User: The target is a DUF302 domain-containing protein from Halanaerobium.

Target sequence: MSKYGIQKSVELSYQDAVSKVKSELKEEGFGVLAEIDMKKTFKEKLDKDMNNYLILEACNPAFAFEGIGEESELGLLLPCNVIIFENDKQEIKVAAIDPEKALGMSENKKVNEIAQEIKSRLERVIESI

Starting minibinder: SSEEDLSPEEREELEEARANKYRQRAILAATFAEVGGDKNDPAYERALDNLKDAIVAIAMVLS

Here is the predicted structure of the unmutated complex.
Amino acid sequence: MSKYGIQKSVELSYQDAVSKVKSELKEEGFGVLAEIDMKKTFKEKLDKDMNNYLILEACNPAFAFEGIGEESELGLLLPCNVIIFENDKQEIKVAAIDPEKALGMSENKKVNEIAQEIKSRLERVIESI
Amino acid sequence: SSEEDLSPEEREELEEARANKYRQRAILAATFAEVGGDKNDPAYERALDNLKDAIVAIAMVLS
């Protein structure tokens, strides 16, 4: 368990882990609206080297629409981040944000219910890798 | 450097950079919907690059 979310070490290559995460996100109703290749981004913008690190911006459109409708500022916390990265020991890790930790306690019960459902789906994604 | 080593001014700068990152994420999501999911649309590409800039800005405060 990580401070920010749900994390797992996997026995896949980096490329295979990326492909599997995208497939499992789709199965759980998430679209990937952005992919941020951090290794390429830091090399291009700062000329700095780092290990493989990919941020996927994942969104379930129905939950996003419903959540923003209940609390307009929720858009600051959406879409959900799912990451695939290689640590200094060359181990491949996958992690997803825990939306309940990211939100904290909301007074809006509907927002809390949406966060719980997103969390459950992201847990299934990580468990399947 | 780590977040705990920041001056009060650097902490304020970090908070502003984080707020901007979240703003750029929201803009990117809205742009993605507006262009019907077309990741080749110039508006989408610009929004994505703006988010990348926002992420780099956070890293620069922490460096």

Advisor: All the structures and binding changes that follow are computational predictions, not measurements.

User: I'm worried F32->Y in the binder might wreck binding. Should I be?

Advisor: No, predicted binding stays about the same. Either ring rests against the target's L33 from helix 1, and the added hydroxyl finds no partner there. The starting design remains the parent.

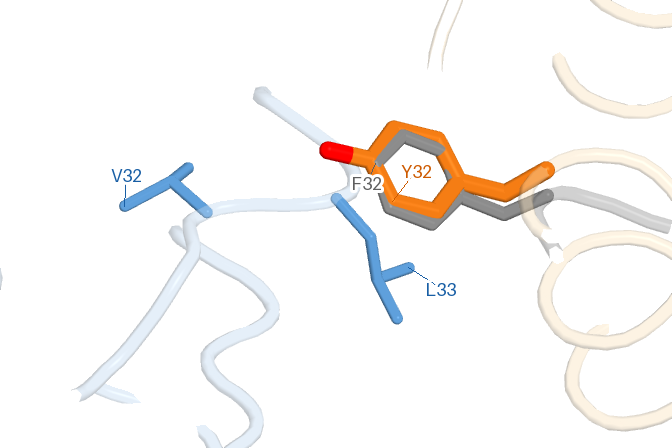
F32->Y beside target V32 and L33, with the old side chain gray, the new one orange and target residues blue. These views use one predicted model apiece and draw its polar contacts as dashes; a bond that most other predictions lack is treated as absent in the text.

User: Consider R25->F/I55->H. Does it raise, lower or preserve binding?

Advisor: It is predicted to raise it. In helix 1, R25 forms a salt bridge with target E57 and hydrogen bonds to N81 and the P79 backbone. F25 trades these for packing against L33, E57, L78 and P79. In helix 2, H55 keeps the isoleucine's contacts with target I36 and M38, reaches the target's own I55 and hydrogen bonds to E57. That acid thus keeps a polar partner, though neither mutation can be credited alone. This mutant becomes the parent.

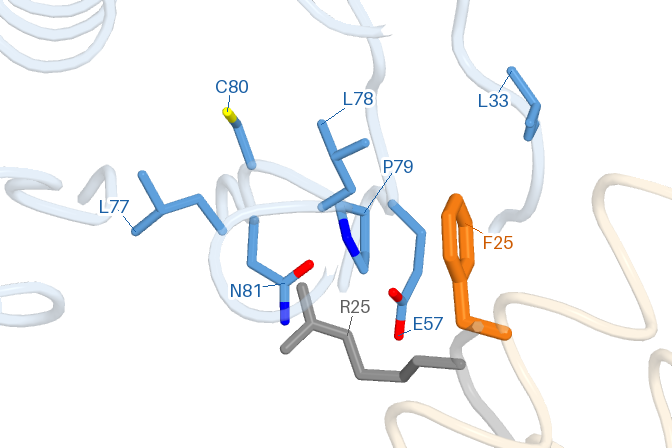
R25->F with target L33, E57, L78, P79 and N81.

User: If K52->H were the only difference from the parent, would binding remain the same?

Advisor: No, it is expected to fall sharply, and no reliable complex emerges. K52 in helix 2 lies against target I36 and T41. A shorter, stiffer histidine probably cannot follow that surface as lysine's flexible chain does.

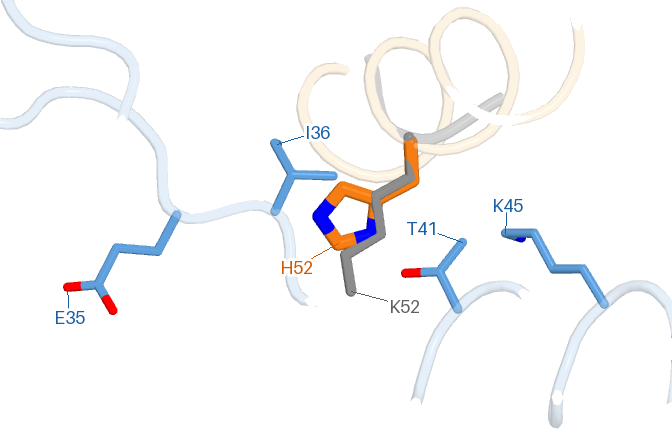
K52->H with target I36, T41 and K45.

User: Does F25->E strengthen the binder's hold?

Advisor: No, modelled binding stays roughly where it was. E25 still touches target E57 and P79, but loses L33 and L78 and puts a negative charge near E57. The binder's L28 also loses target L33 and A34. The contacts don't explain why this costs so little. The parent keeps F25.

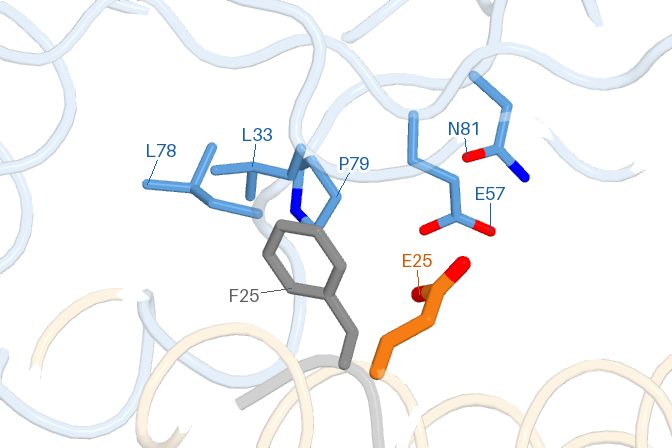
F25->E with target L33, E57, L78 and P79.

User: Should I worry that K21->Y might damage binding?

Advisor: No, it should enhance it, by the prediction. K21 in helix 1 only grazes target E57, P79 and N81. Y21 packs against E57 and P79 and hydrogen bonds to E57 and N81. A ring tipped with a hydroxyl seems well suited to this mix of proline and polar groups. Y21 joins the parent.

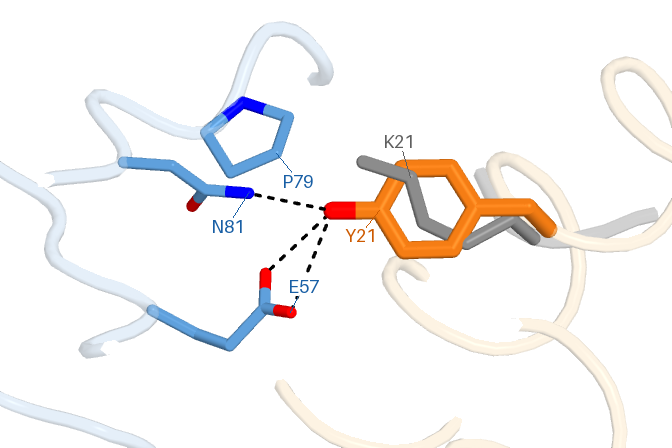
K21->Y with target E57, P79 and N81.

User: Take K39->T/D49->P. Does binding rise, fall or hold?

Advisor: It falls steeply in the prediction, leaving no dependable binding pose. In the parent, K39 reaches from the binder's loop to hydrogen bond with the target's V32 backbone, and D49 forms a salt bridge with target K45. Threonine may be too short, while proline removes the charge and may distort helix 2. Either could be responsible.

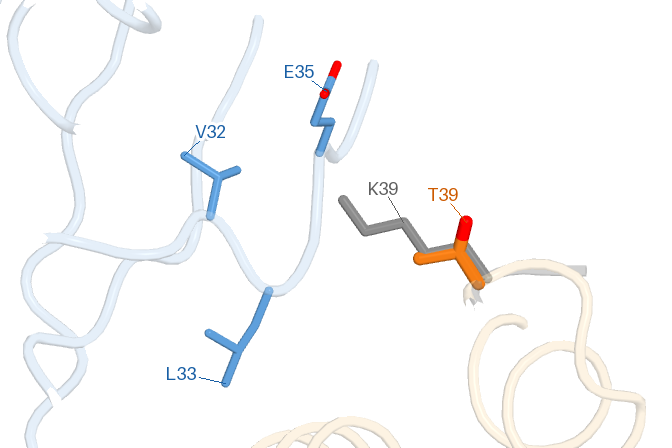
K39->T laid onto the parent's pose, with target V32, L33 and E35.

User: With K39->V as the only change, would binding stay the same?

Advisor: No, it is predicted to decrease. The hydrogen bond to the target's V32 backbone disappears, and V39 makes no lasting contact. Valine's short, nonpolar side chain apparently cannot stand in for lysine at this edge.

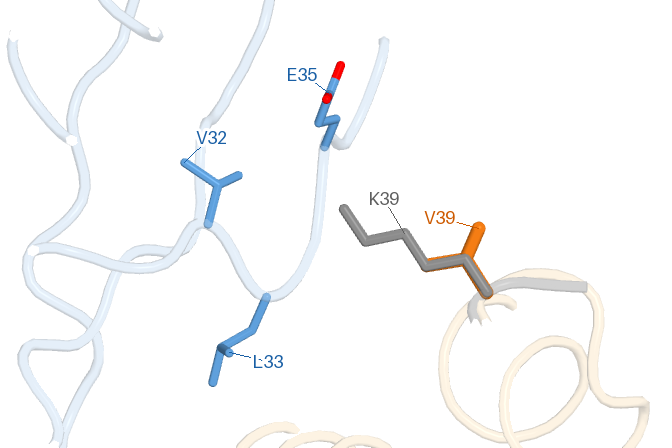
K39->V with target V32, L33 and E35.

User: Does E16->R/F25->R/A29->R/H55->I tighten the binder's grip?

Advisor: No, computed binding gets much weaker. R25 restores the salt bridge to target E57, R29 packs against L33 and hydrogen bonds to the G75 backbone, and R16 stays clear of the target. But the binder's I55 cannot hydrogen bond to E57, and Y21 loses its hold on E57 and P79. These losses may outweigh the new contacts, though the mutations can't be separated.

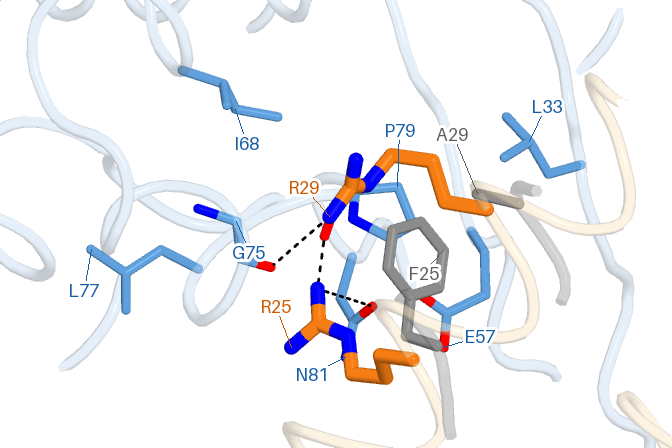
F25->R/A29->R with target L33, E57, G75 and P79.

User: I'm concerned F25->E/H55->I could spoil binding. Is that justified?

Advisor: Yes, binding is predicted to worsen greatly. E25 loses the ring's packing and sits near the like charge of target E57. The H55 hydrogen bond to E57 goes, and Y21 again loses E57 and P79. F25->E alone is tolerated in an earlier parent, which points toward H55->I, although that parent lacks Y21.

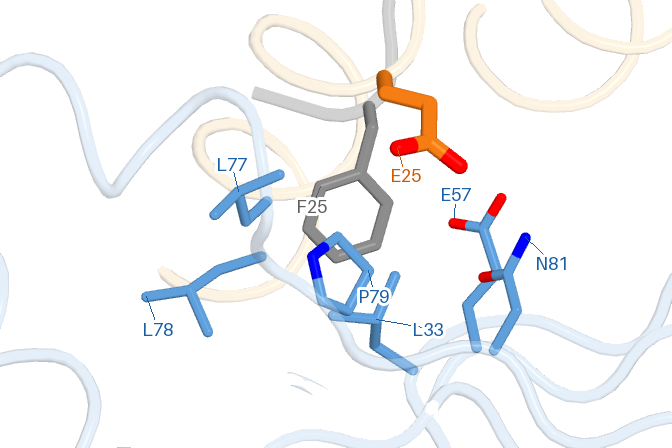
F25->E with target L33, E57, P79 and N81.

User: Consider L48->A/V56->T. Is binding raised, lowered or preserved?

Advisor: Lowered a great deal, according to the model, which cannot place the binder with confidence. In the parent's helix 2, L48 touches target I36, and V56 sits against F42 and L46. Alanine removes much of a nonpolar side chain, and threonine brings a hydroxyl to a greasy patch. Both are plausible causes.

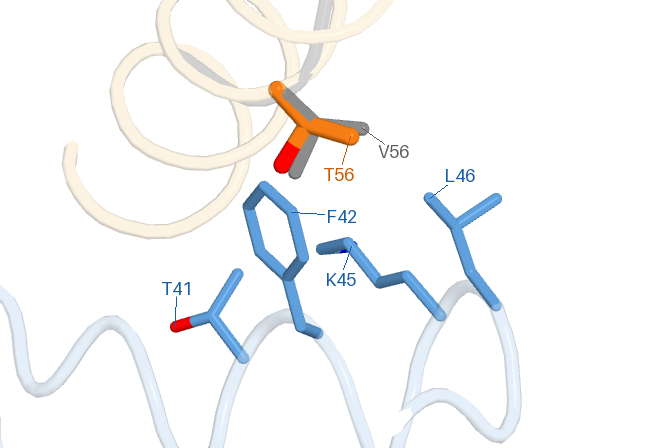
V56->T laid onto the parent's pose, with target F42, K45 and L46.

User: If only K39->Q/D49->Y set a mutant apart from the parent, would binding be unchanged?

Advisor: No, a large drop is predicted, with no trustworthy pose. Glutamine can donate a hydrogen bond but may not reach the target's V32 backbone as K39 does. Tyrosine cannot reproduce D49's salt bridge with target K45. How the loss divides between them is unclear.

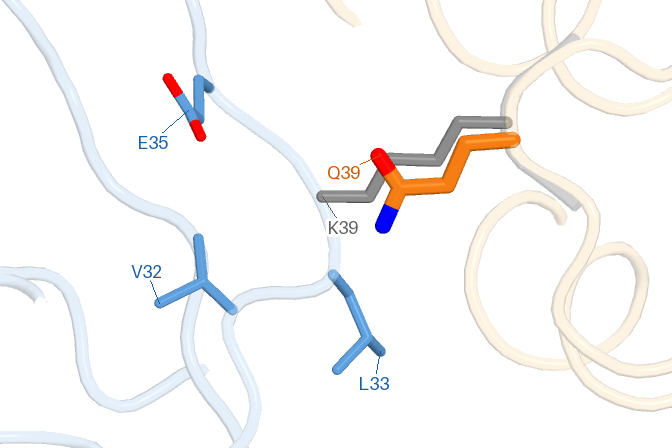
K39->Q laid onto the parent's pose, with target V32, L33 and E35.

User: Does M60->Q strengthen binding?

Advisor: No, it is expected to stay about level. Near the end of helix 2, both residues lean on target L46, so a long polar side chain seems to serve as well as methionine. The parent is unchanged.

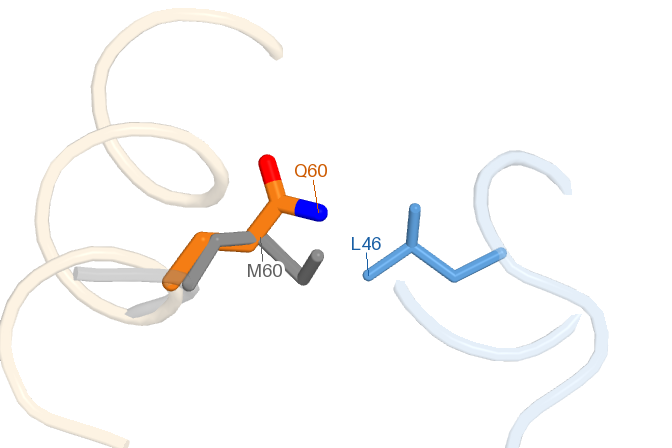
M60->Q with target L46.

User: Could Y44->N wreck binding?

Advisor: Yes, predicted binding is far worse, and the binder's placement becomes uncertain. Y44 in helix 2 hydrogen bonds to the backbone of target L33. Asparagine is also polar, but probably too short to span that gap, and it gives up the ring's bulk.

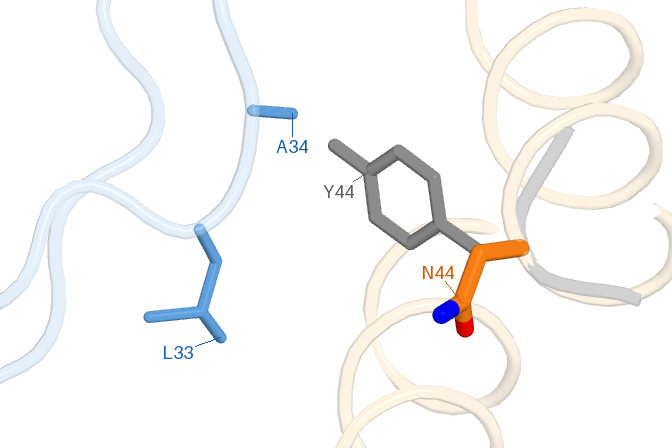
Y44->N laid onto the parent's pose, with target L33 and A34.

User: Take Y22->F/F32->Y/K39->R/H55->I. Does it raise, lower or preserve binding?

Advisor: It lowers modelled binding substantially. F22 still touches target P79, and Y32 still touches L33. R39 keeps the bond to the V32 backbone and adds a salt bridge with target E35. However, the H55 hydrogen bond to E57 is lost, along with packing of Y21 on E57 and L28 on L33. Every mutant that removes H55 so far fares badly, making it the leading suspect, though it never changes alone.

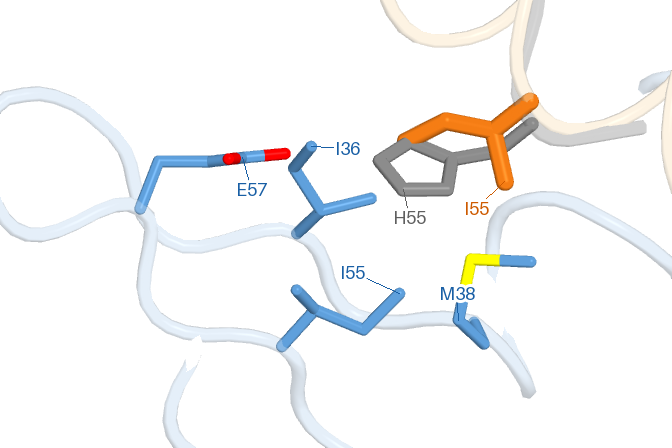
H55->I with target I36, M38, I55 and E57.

User: If L48->V/M60->Q were the only difference, would binding remain the same?

Advisor: No, it is predicted to increase. V48 only brushes target A34 and I36, where leucine packs against I36, and Q60 keeps L46. The binder's K52 gains contact with target K45, while K39 loses its bond to V32, so that bond is evidently not essential. Since M60->Q alone is neutral in this parent, L48->V likely drives the gain, though the contacts don't clearly show why. Both are carried forward.

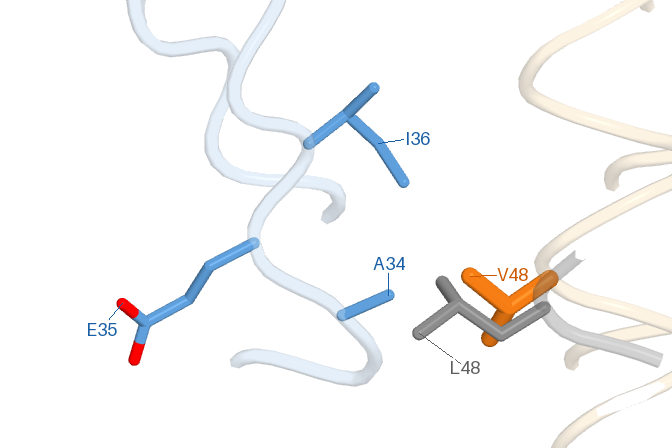
L48->V with target A34, E35 and I36.

User: Does E9->A/E16->R/F32->Y/E34->R strengthen the binder's hold?

Advisor: Yes, computed binding improves. Binder positions 9, 16 and 34 make no persistent target contact before or after, and Y32 rests on L33 as phenylalanine does, so the contacts offer no explanation. The binder becomes less negative, which might help near target acids such as E35 and E57, but that is conjecture. This mutant is the new parent.

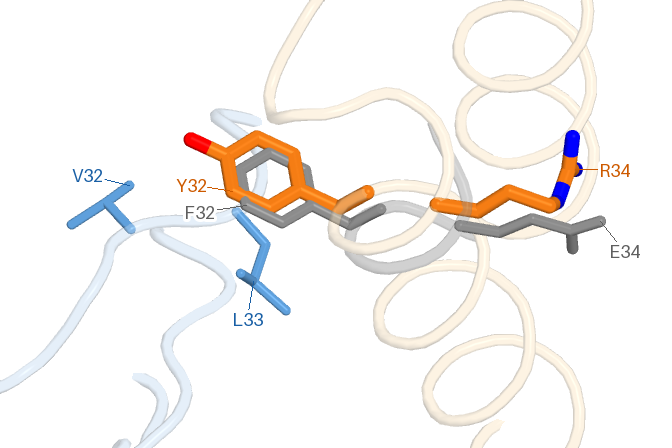
F32->Y/E34->R with target V32 and L33.

User: I'm worried about Y21->L/D49->Y. Should I be?

Advisor: Yes, binding is predicted to weaken severely. L21 cannot make tyrosine's hydrogen bonds to target E57 and N81 and loses steady contact altogether. Y49 merely skims target K45 in place of the salt bridge, and the binder's K52 loses K45 too. K39 regains its bond to V32, but that does not compensate. Either mutation could contribute, and neither is kept.

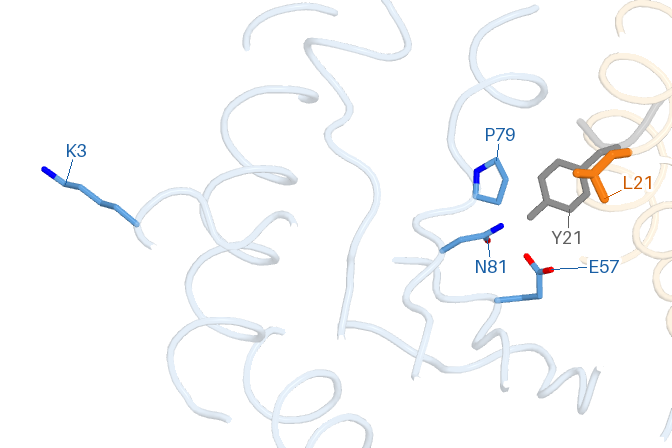
Y21->L with target E57, P79 and N81.

User: Which design is best overall, and what does this target want?

Advisor: The best carries E9->A/E16->R/K21->Y/R25->F/F32->Y/E34->R/L48->V/I55->H/M60->Q. It is predicted to bind far better than the start, with a confidently modelled interface.

Its sequence: SSEEDLSPAEREELERARANYYRQFAILAATYARVGGDKNDPAYERAVDNLKDAHVAIAQVLS

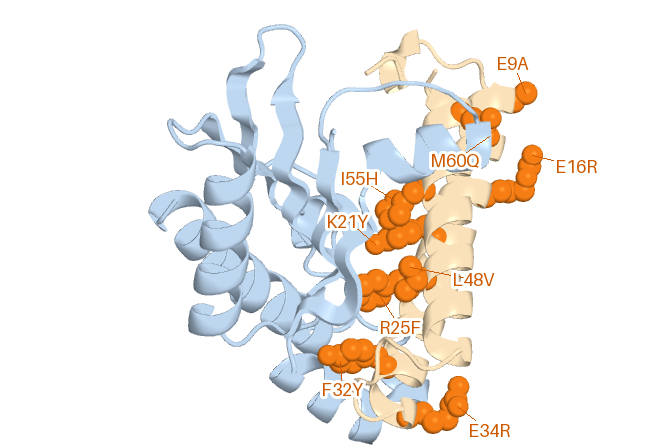
The whole final complex, with the target pale blue, the binder pale orange and side chains that differ from the start as orange spheres.

The predictions favor side chains that both pack and hydrogen bond around target E57: tyrosine at binder position 21, which also reaches N81, and histidine at 55, which also covers I36 and M38. Nearby, binder Y22 and F25 lie against target P79, and F25 and Y32 against L33, although 25 tolerates glutamate in an earlier parent and 32 accepts either phenylalanine or tyrosine.

Along helix 2, they favor Y44 for its reach to the target's L33 backbone and a long, flexible K52 across I36 and T41. The acids D49 and D53 pair with target K45, while small nonpolar V56 and A59 meet L46 and F42. Valine appears preferable to leucine at 48, and 60 takes methionine or glutamine.

The predictions argue against histidine at 52, asparagine at 44 and valine at 39. On evidence from combined mutations only, they also discourage replacing H55, D49 or Y21, or pairing alanine at 48 with threonine at 56.